Side-chain swaps in a nanobody directed at a Streptomyces FAD-binding domain-containing protein

A loop arginine, set among aspartates and small hydrophobic side chains, was the most distinctive residue of the site examined on the target, an FAD-binding domain-containing protein from Streptomyces. All structures and effects on binding described here came from computed models of the complex, and none was measured.

Target sequence: MDVRYDLGDDHRLVGTLCPDMKLTLGRPGPDVVTAVTRSADLLREGCGFLHDLVDRAEAGDAAAAWTGRVNTVTARTDRVDVDALLIRPDGLVAWALPTGRDLDATTLVRALNTWFGQPA

Starting nanobody (VHH) sequence: QVQLQESGGGLVQAGGSLRLSCTTSGFTSSIYALSWFRQAPGEEREFVGRIFVSDGFTRYADSVKGRFTISRDNAKNTFYLQMNSLKTEDTAVYYCAAYDSYTKRYYWGQGTQVTVSS

Backbone model:
């Protein structure tokens, strides 16, 4: 039952400082050593980040033209209830994909254009 | 086609326990995660917890951490939500939902009612 939708760029995190998250990078399997980092530490690179928190390749695909200005990180965390986050270099959340919602790439592309400029 | 059906809801006293089931059919290897949500009357749907299918990694909303546990029975294509130390605030319709990476969509069950009495 899909009673409520259209909460993408209006998610409660949008416009707030992204919480510092412990990120387990990649998609681990049995016996696979995975890297761990923190979202605040990644921001020291001076670029934006698209955190893909459920391994939903379509979000990273939609942002591919902004690579370098926005880098996609596939990771898992226990801090937030979204499937994806677009984070500005200053740490503010520009866009979020709530858990349980289908991707509307239009909202993500709008946020990318707004905060990161035209695609390459 | 992926279909989900919840079961196991009912009336339970505060402090009690209840186990919900989510039976999947048409399930394929393309389902990455199964999530539980809940919705009380007049409120928005609230995320409860999630299990990643590949390795069993779980995540929970703060309101249920330490009380609720998600697990999987691979032999029966069934996922469970074990709810312990139930509170009246846990009263809601509980839904399971799965993200299918092949179709790039969420699929939802019809819900099961949990009522926690004082």
């Amino acid at each position: 039952m899909d009673v409520r939708y259209d909460l993408g760029d209006d998610h409660r995190l949008v416009g707030t400082l992204c919480p510092d998250m412990k990120l387990t990078l990649g998609r681990p399997g049995p016996d696979v050593v995975t890297a761990v980092t923190r979202s605040a530490d990644l921001l020291r690179e001076g670029c934006g980040f698209l955190h893909d928190l459920v391994d939903r390749a379509e979000a990273g695909d939609a942002a591919a033209a902004w690579t370098g200005r926005v880098n996609t990180v596939t990771a898992r965390t226990d801090r937030v209830d979204v499937d994806a986050l677009l984070i500005r270099p200053d740490g503010l959340v520009a866009w979020a994909l709530p858990t349980g919602r289908d991707l509307d790439a239009t909202t993500l592309v709008r946020a990318l254009n707004t905060w990161f400029g035209q695609p390459a | 086609q992926v279909q989900l059906q919840e079961s196991g809801g009912g009336l339970v006293q505060a402090g009690g326990s209840l186990r919900l089931s989510c039976t999947t059919s048409g399930f394929t290897s393309s389902i990455y995660a199964l999530s539980w949500f809940r919705q009380a009357p007049g409120e928005e749907r609230e995320f409860v917890g999630r299990i990643f299918v590949s390795d069993g990694f779980t995540r929970y909303a703060d309101s249920v951490k330490g009380r609720f546990t998600i697990s999987r029975d691979n032999a029966k294509n069934t996922f469970y939500l074990q709810m312990n130390s139930l509170k009246t605030e846990d009263t809601a319709v509980y839904y399971c939902a799965a993200y299918d990476s092949y179709t790039k969509r969420y699929y939802w069950g019809q819900g099961t009612q949990v009522t926690v009495s004082s």

Residues were numbered sequentially along each chain, not by an antibody scheme. Each mutant was made from, and compared with, the best design at that point, called the parent sequence. All swaps were in the binder.

(1) Arg105Gly, in CDR3, came out behind in the prediction. The swap removed a long, positively charged side chain and allowed the backbone more freedom. Neither the starting nanobody nor the mutant could be placed reliably on the target, so no contact explained the result.

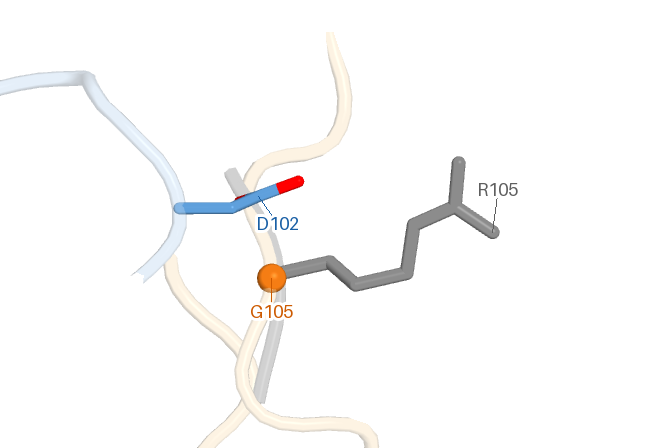
Arg105Gly near target Asp102, with the old side chain in gray, the new one in orange and the target in blue. The close-ups each come from a single predicted structure, whose polar contacts are dashed; the text counts only contacts that most of the models share.

(2) Ser35Leu/Tyr106Glu was predicted to be damaging. It enlarged a small polar CDR1 residue into a hydrophobic one and replaced a CDR3 aromatic ring with a carboxylate. The binding mode remained uncertain, and the effects of the two swaps could not be separated.

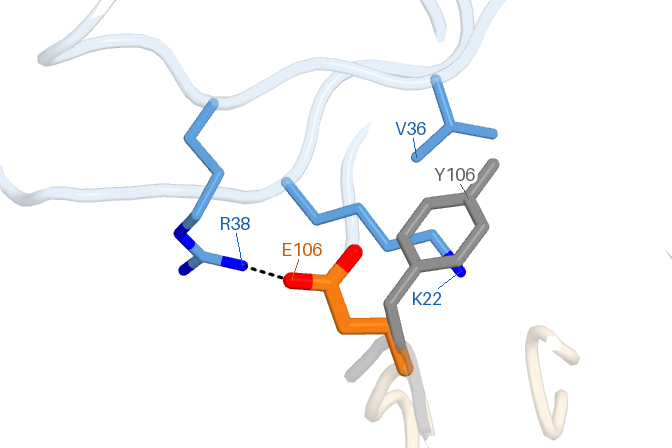
Tyr106Glu with target Lys22, Val36 and Arg38, the parent binder superimposed on the mutant's pose.

(3) Tyr32Ile/Asp55Lys was predicted to destabilize the complex. A branched aliphatic side chain replaced a ring in CDR1, and a charge in CDR2 was reversed. With no dependable model of the interface, the cause stayed open.

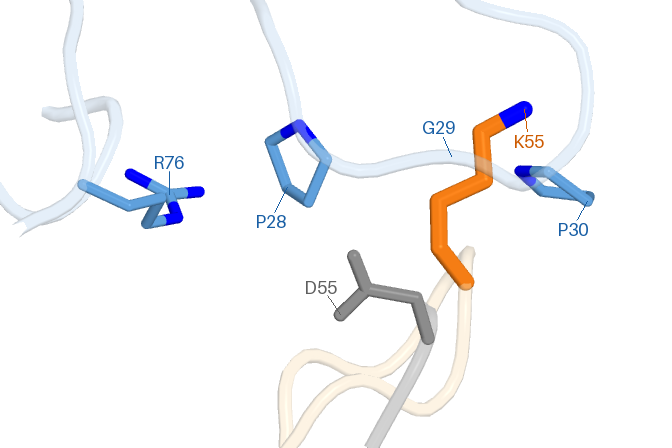
Asp55Lys beside target Pro28, Gly29, Pro30 and Arg76.

(4) Asp55Ile also fell behind the parent sequence in the prediction. This single swap suggested that the CDR2 position suited an acid better than a hydrophobic group, although the docking was too uncertain to identify a partner.

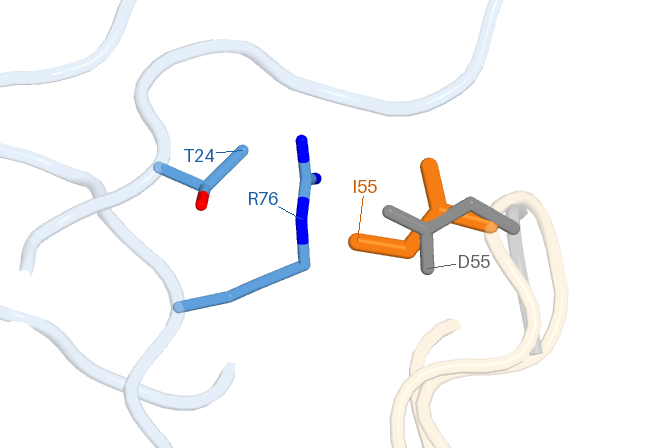
Asp55Ile with target Thr24 and Arg76, the parent binder overlaid on the mutant's pose.

(5) For Lys104His/Tyr106Gln, the predicted effect was damaging. CDR3 traded a flexible cation for a shorter, mostly neutral ring, and an aromatic side chain for an amide. Once more the model offered no trustworthy contacts to interpret.

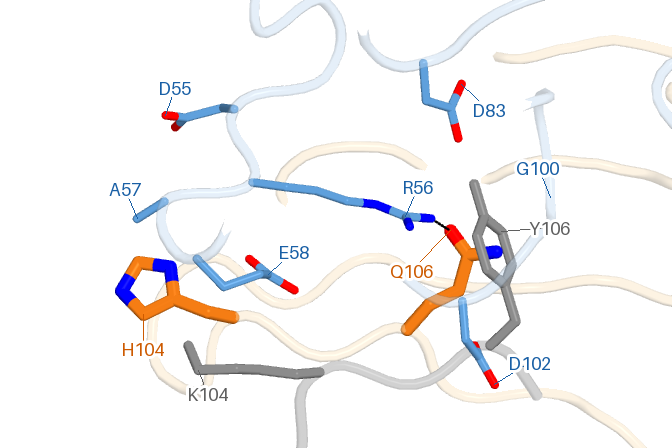
Lys104His/Tyr106Gln among target residues including Arg56, Glu58, Asp83 and Asp102.

(6) Tyr106Asp was predicted to destabilize the complex, again without a well-defined orientation. Every mutant that replaced this tyrosine with a smaller polar residue had fared worse, which hinted that the ring was useful, though only this one isolated the position. The starting design remained the parent sequence.

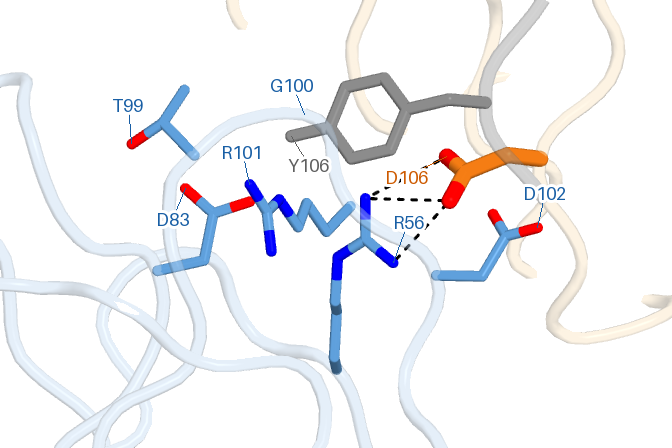
Tyr106Asp with target Arg56, Asp83 and the stretch from Thr99 to Asp102.

(7) Tyr32His/Lys104Arg came out far ahead in the prediction and became the parent sequence. The nanobody now adopted a well-defined position on the target. In CDR1, His32 formed a hydrogen bond to target Asp55, while in CDR3, Arg104 lay against target Glu58 and made a salt bridge with target Asp61. A compact hydrogen-bonding ring plausibly suited the polar loop, as a cation suited the acidic helix, but this mutant alone could not show which swap mattered.

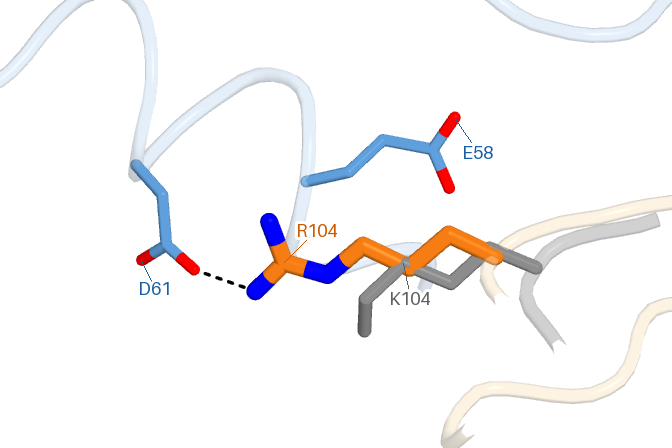
Lys104Arg beside target Glu58 and Asp61.

(8) Ser54Thr/Phe57Trp, both in CDR2, was predicted to be damaging. Threonine, like serine, only grazed target Pro28 and Arg76, whereas tryptophan rested against Arg76 more fully than phenylalanine had. Elsewhere, binder Arg105 lost its salt bridge with target Asp102. The added bulk may have shifted the nanobody, gaining local packing at the expense of a charge pair.

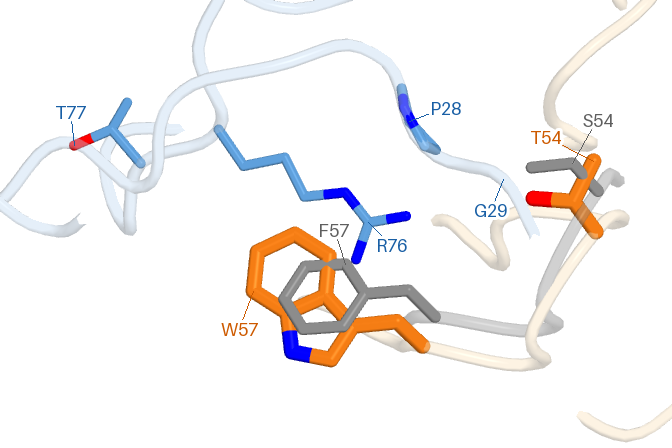
Ser54Thr/Phe57Trp with target Pro28, Gly29, Arg76 and Thr77.

(9) His32Ile/Arg104Tyr came out behind in the prediction. Isoleucine still touched target Asp55 but could not supply histidine's hydrogen bond, and tyrosine stayed against target Glu58 without the salt bridge to Asp61. Binder Tyr99 exchanged its packing against target Glu58 for a hydrogen bond to target Arg56, and binder Arg50 lost its hydrogen bond to target Thr99. Packing apparently did not make up for the lost polar interactions, though the share of each swap was unresolved.

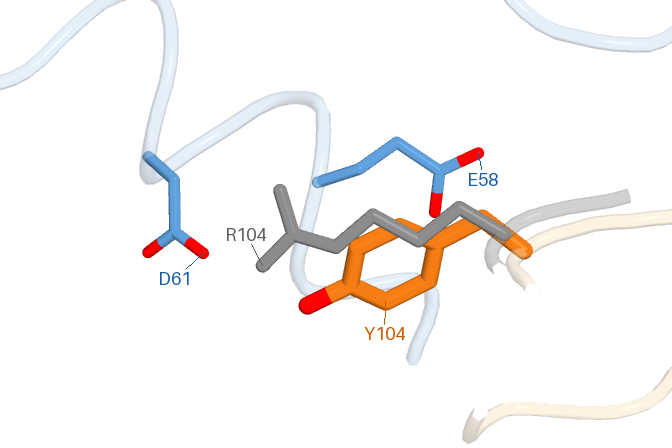
Arg104Tyr beside target Glu58 and Asp61.

(10) Asp100Ser was predicted to stabilize the complex and was carried forward. Neither side chain at this CDR3 position made a lasting contact with the target, and binder Tyr99 lost its packing against target Glu58, so the contacts did not explain the gain. One possibility was that removing a negative charge eased the approach to a site rich in acidic residues.

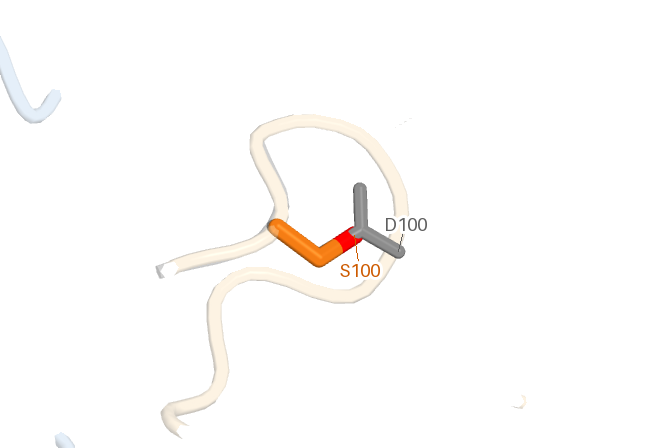
Asp100Ser, with no target residue near enough to be shown.

(11) Arg59Trp was predicted to be severely damaging. The CDR2 arginine had lain along target Asp78 and Val80 and formed a salt bridge with Asp78. Tryptophan kept that packing, reached target Asp81 and hydrogen-bonded to the Asp78 backbone, but the salt bridge disappeared, as did the contact between binder framework Phe47 and target Val80. Charge pairing seemed to matter more at this loop than a broad aromatic surface.

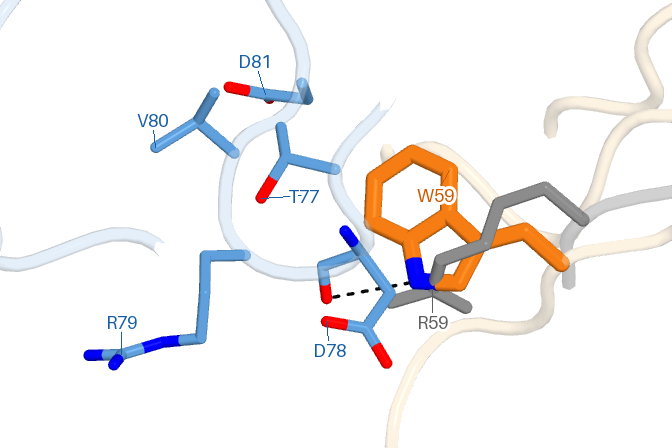
Arg59Trp against the target loop from Thr77 to Asp81.

(12) His32Tyr, a return to the starting residue, fell far behind in the prediction. Histidine had hydrogen-bonded to the backbone of target Val54 and Asp55, whereas tyrosine merely pressed against these residues and Pro28. Binder Phe52 also lost contact with target Val54, and a new hydrogen bond from binder Tyr99 to target Arg56 did not compensate. This reversion isolated His32 as important, probably because its smaller ring placed polar atoms where the target backbone could pair with them.

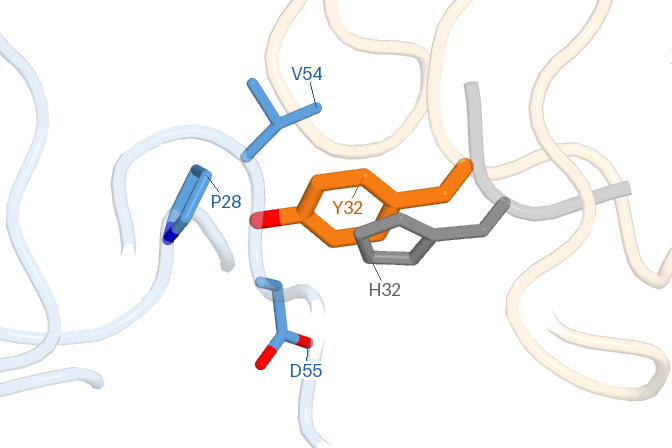
His32Tyr with target Pro28, Val54 and Asp55.

(13) Phe52Asp/Asp55Leu was predicted to destabilize the complex strongly. In CDR2, Phe52 had packed against target Val54 and Arg76, and the binder's Asp55 had formed a salt bridge with that arginine. The new aspartate found no consistent partner, and the leucine instead touched target Pro28. Binder Phe57 also came away from target Arg76, and binder Arg59 lost its salt bridge to target Asp78. Although the loop still held an acid and a hydrophobic residue, their placement around the target arginine appeared to be critical.

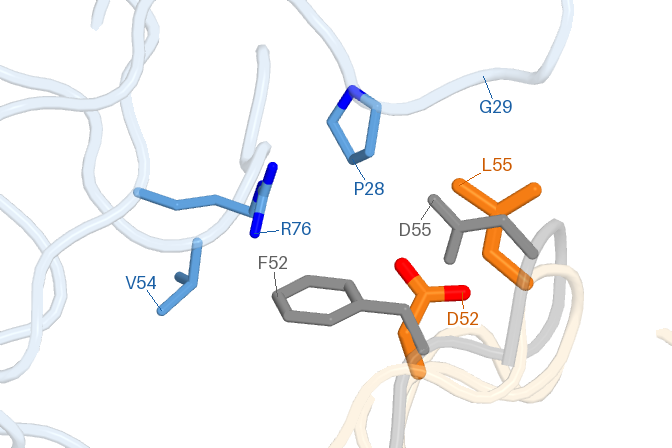
Phe52Asp/Asp55Leu with target Pro28, Gly29, Val54 and Arg76.

(14) Ala33Leu was predicted to be advantageous and joined the parent sequence. The CDR1 alanine had made no persistent contact, while leucine reached target Val54. Binder Tyr99 also regained its packing against target Glu58. The longer side chain probably helped by covering hydrophobic surface that a methyl group could not reach.

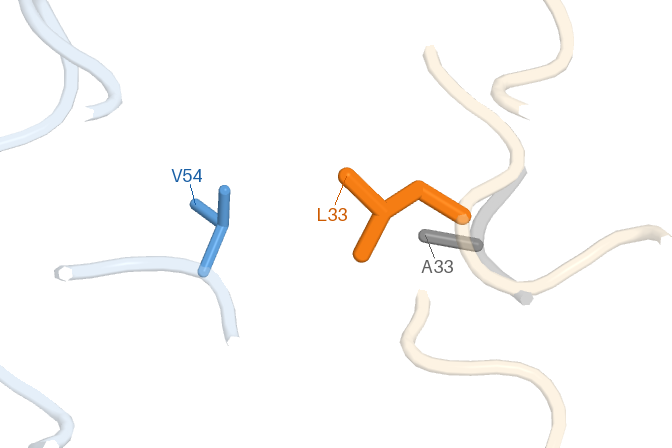
Ala33Leu beside target Val54.

(15) Phe57Tyr was predicted to be tolerated, with essentially no change, and was not retained. Either ring lay against target Arg76, so the added hydroxyl seemed to offer little. Binder Arg59 lost its hydrogen bond to the backbone of target Thr77 at no evident net cost.

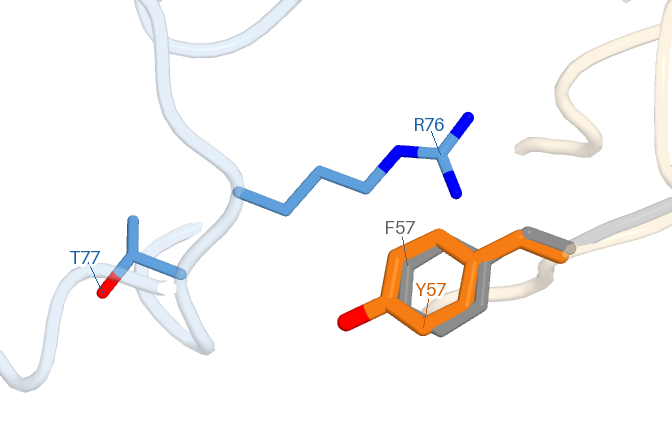
Phe57Tyr with target Arg76 and Thr77.

(16) Arg50Phe came out far behind in the prediction. Phenylalanine preserved this CDR2 position's contact with target Val54 but could not reproduce arginine's hydrogen bond to target Thr99. The salt bridge between binder Arg59 and target Asp78 was lost as well. The position appeared to need both parts of arginine, a long stem for packing and a polar tip.

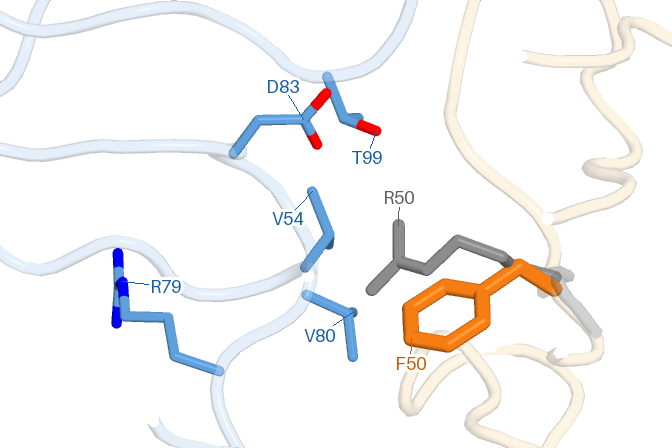
Arg50Phe among target Val54, Arg79, Val80, Asp83 and Thr99.

(17) Leu33Ile came out about level in the prediction, and leucine was kept. Both isomers contacted target Val54. Taken with the poorer showing of alanine, this suggested that hydrophobic reach mattered more than the point of branching.

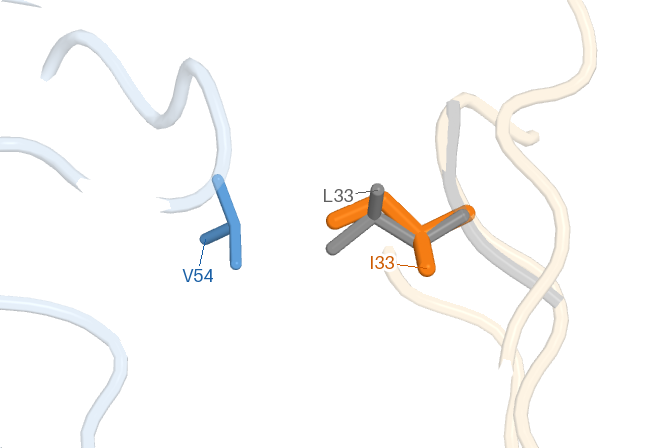
Leu33Ile beside target Val54.

(18) Arg104Lys, another return to a starting residue, was predicted to be roughly neutral, and arginine stayed. Lysine remained against target Glu58 but gave up the contact with target Ala57 and the salt bridge with target Asp61. That bridge thus seemed dispensable in this background, which pointed to His32 as the main source of the gain in mutant 7.

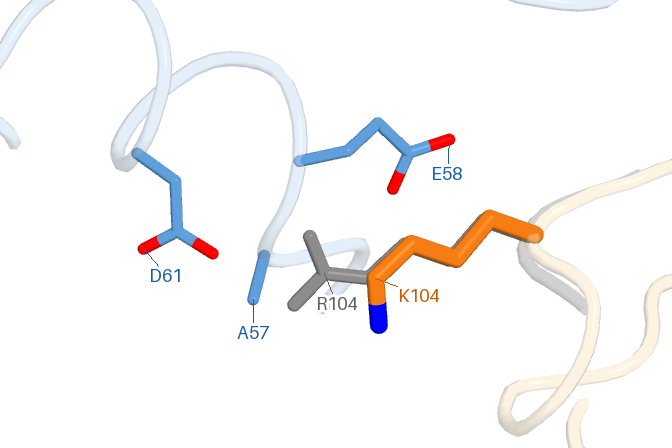
Arg104Lys with target Ala57, Glu58 and Asp61.

The best design overall was mutant 14, which carried Tyr32His/Ala33Leu/Asp100Ser/Lys104Arg. It came out far ahead of the starting nanobody in the prediction, and its interface was modelled with confidence.

Final sequence: QVQLQESGGGLVQAGGSLRLSCTTSGFTSSIHLLSWFRQAPGEEREFVGRIFVSDGFTRYADSVKGRFTISRDNAKNTFYLQMNSLKTEDTAVYYCAAYSSYTRRYYWGQGTQVTVSS

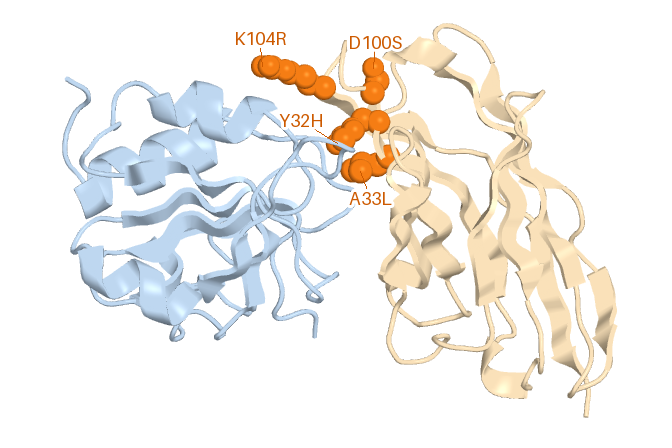
The final complex, with the target in pale blue, the binder in pale orange and the side chains that differ from the start as orange spheres.

Against this target, the predictions favored a binder that combined hydrophobic cover of target Val54 with well-placed polar partners around it. In CDR1, this meant histidine at position 32, bonded to the backbone of target Val54 and Asp55, and leucine or isoleucine at position 33. In CDR2, target Arg76 was best met by Phe52, an aspartate at 55 and phenylalanine or tyrosine at 57. Arginine was favored at binder positions 50 and 59, where it engaged target Thr99 and Asp78, respectively.

In CDR3, the predictions preferred serine to aspartate at position 100 and accepted either arginine or lysine at 104, beside the target's acidic helix. They also favored keeping Arg105, which paired with target Asp102, and Tyr106, which lay over target Gly100 and Arg101 and hydrogen-bonded to target Asp83. Binder Tyr99 contacted target Arg56 and Glu58, and framework Phe37, Phe47 and Trp108 together covered target Val80, Thr99 and Gly100, although these binder positions were never varied. The predictions disfavored tyrosine at binder position 32, small polar residues at 106, and bulky hydrophobic replacements for the charged side chains at 50, 55 and 59, even where the new residue still packed against the target.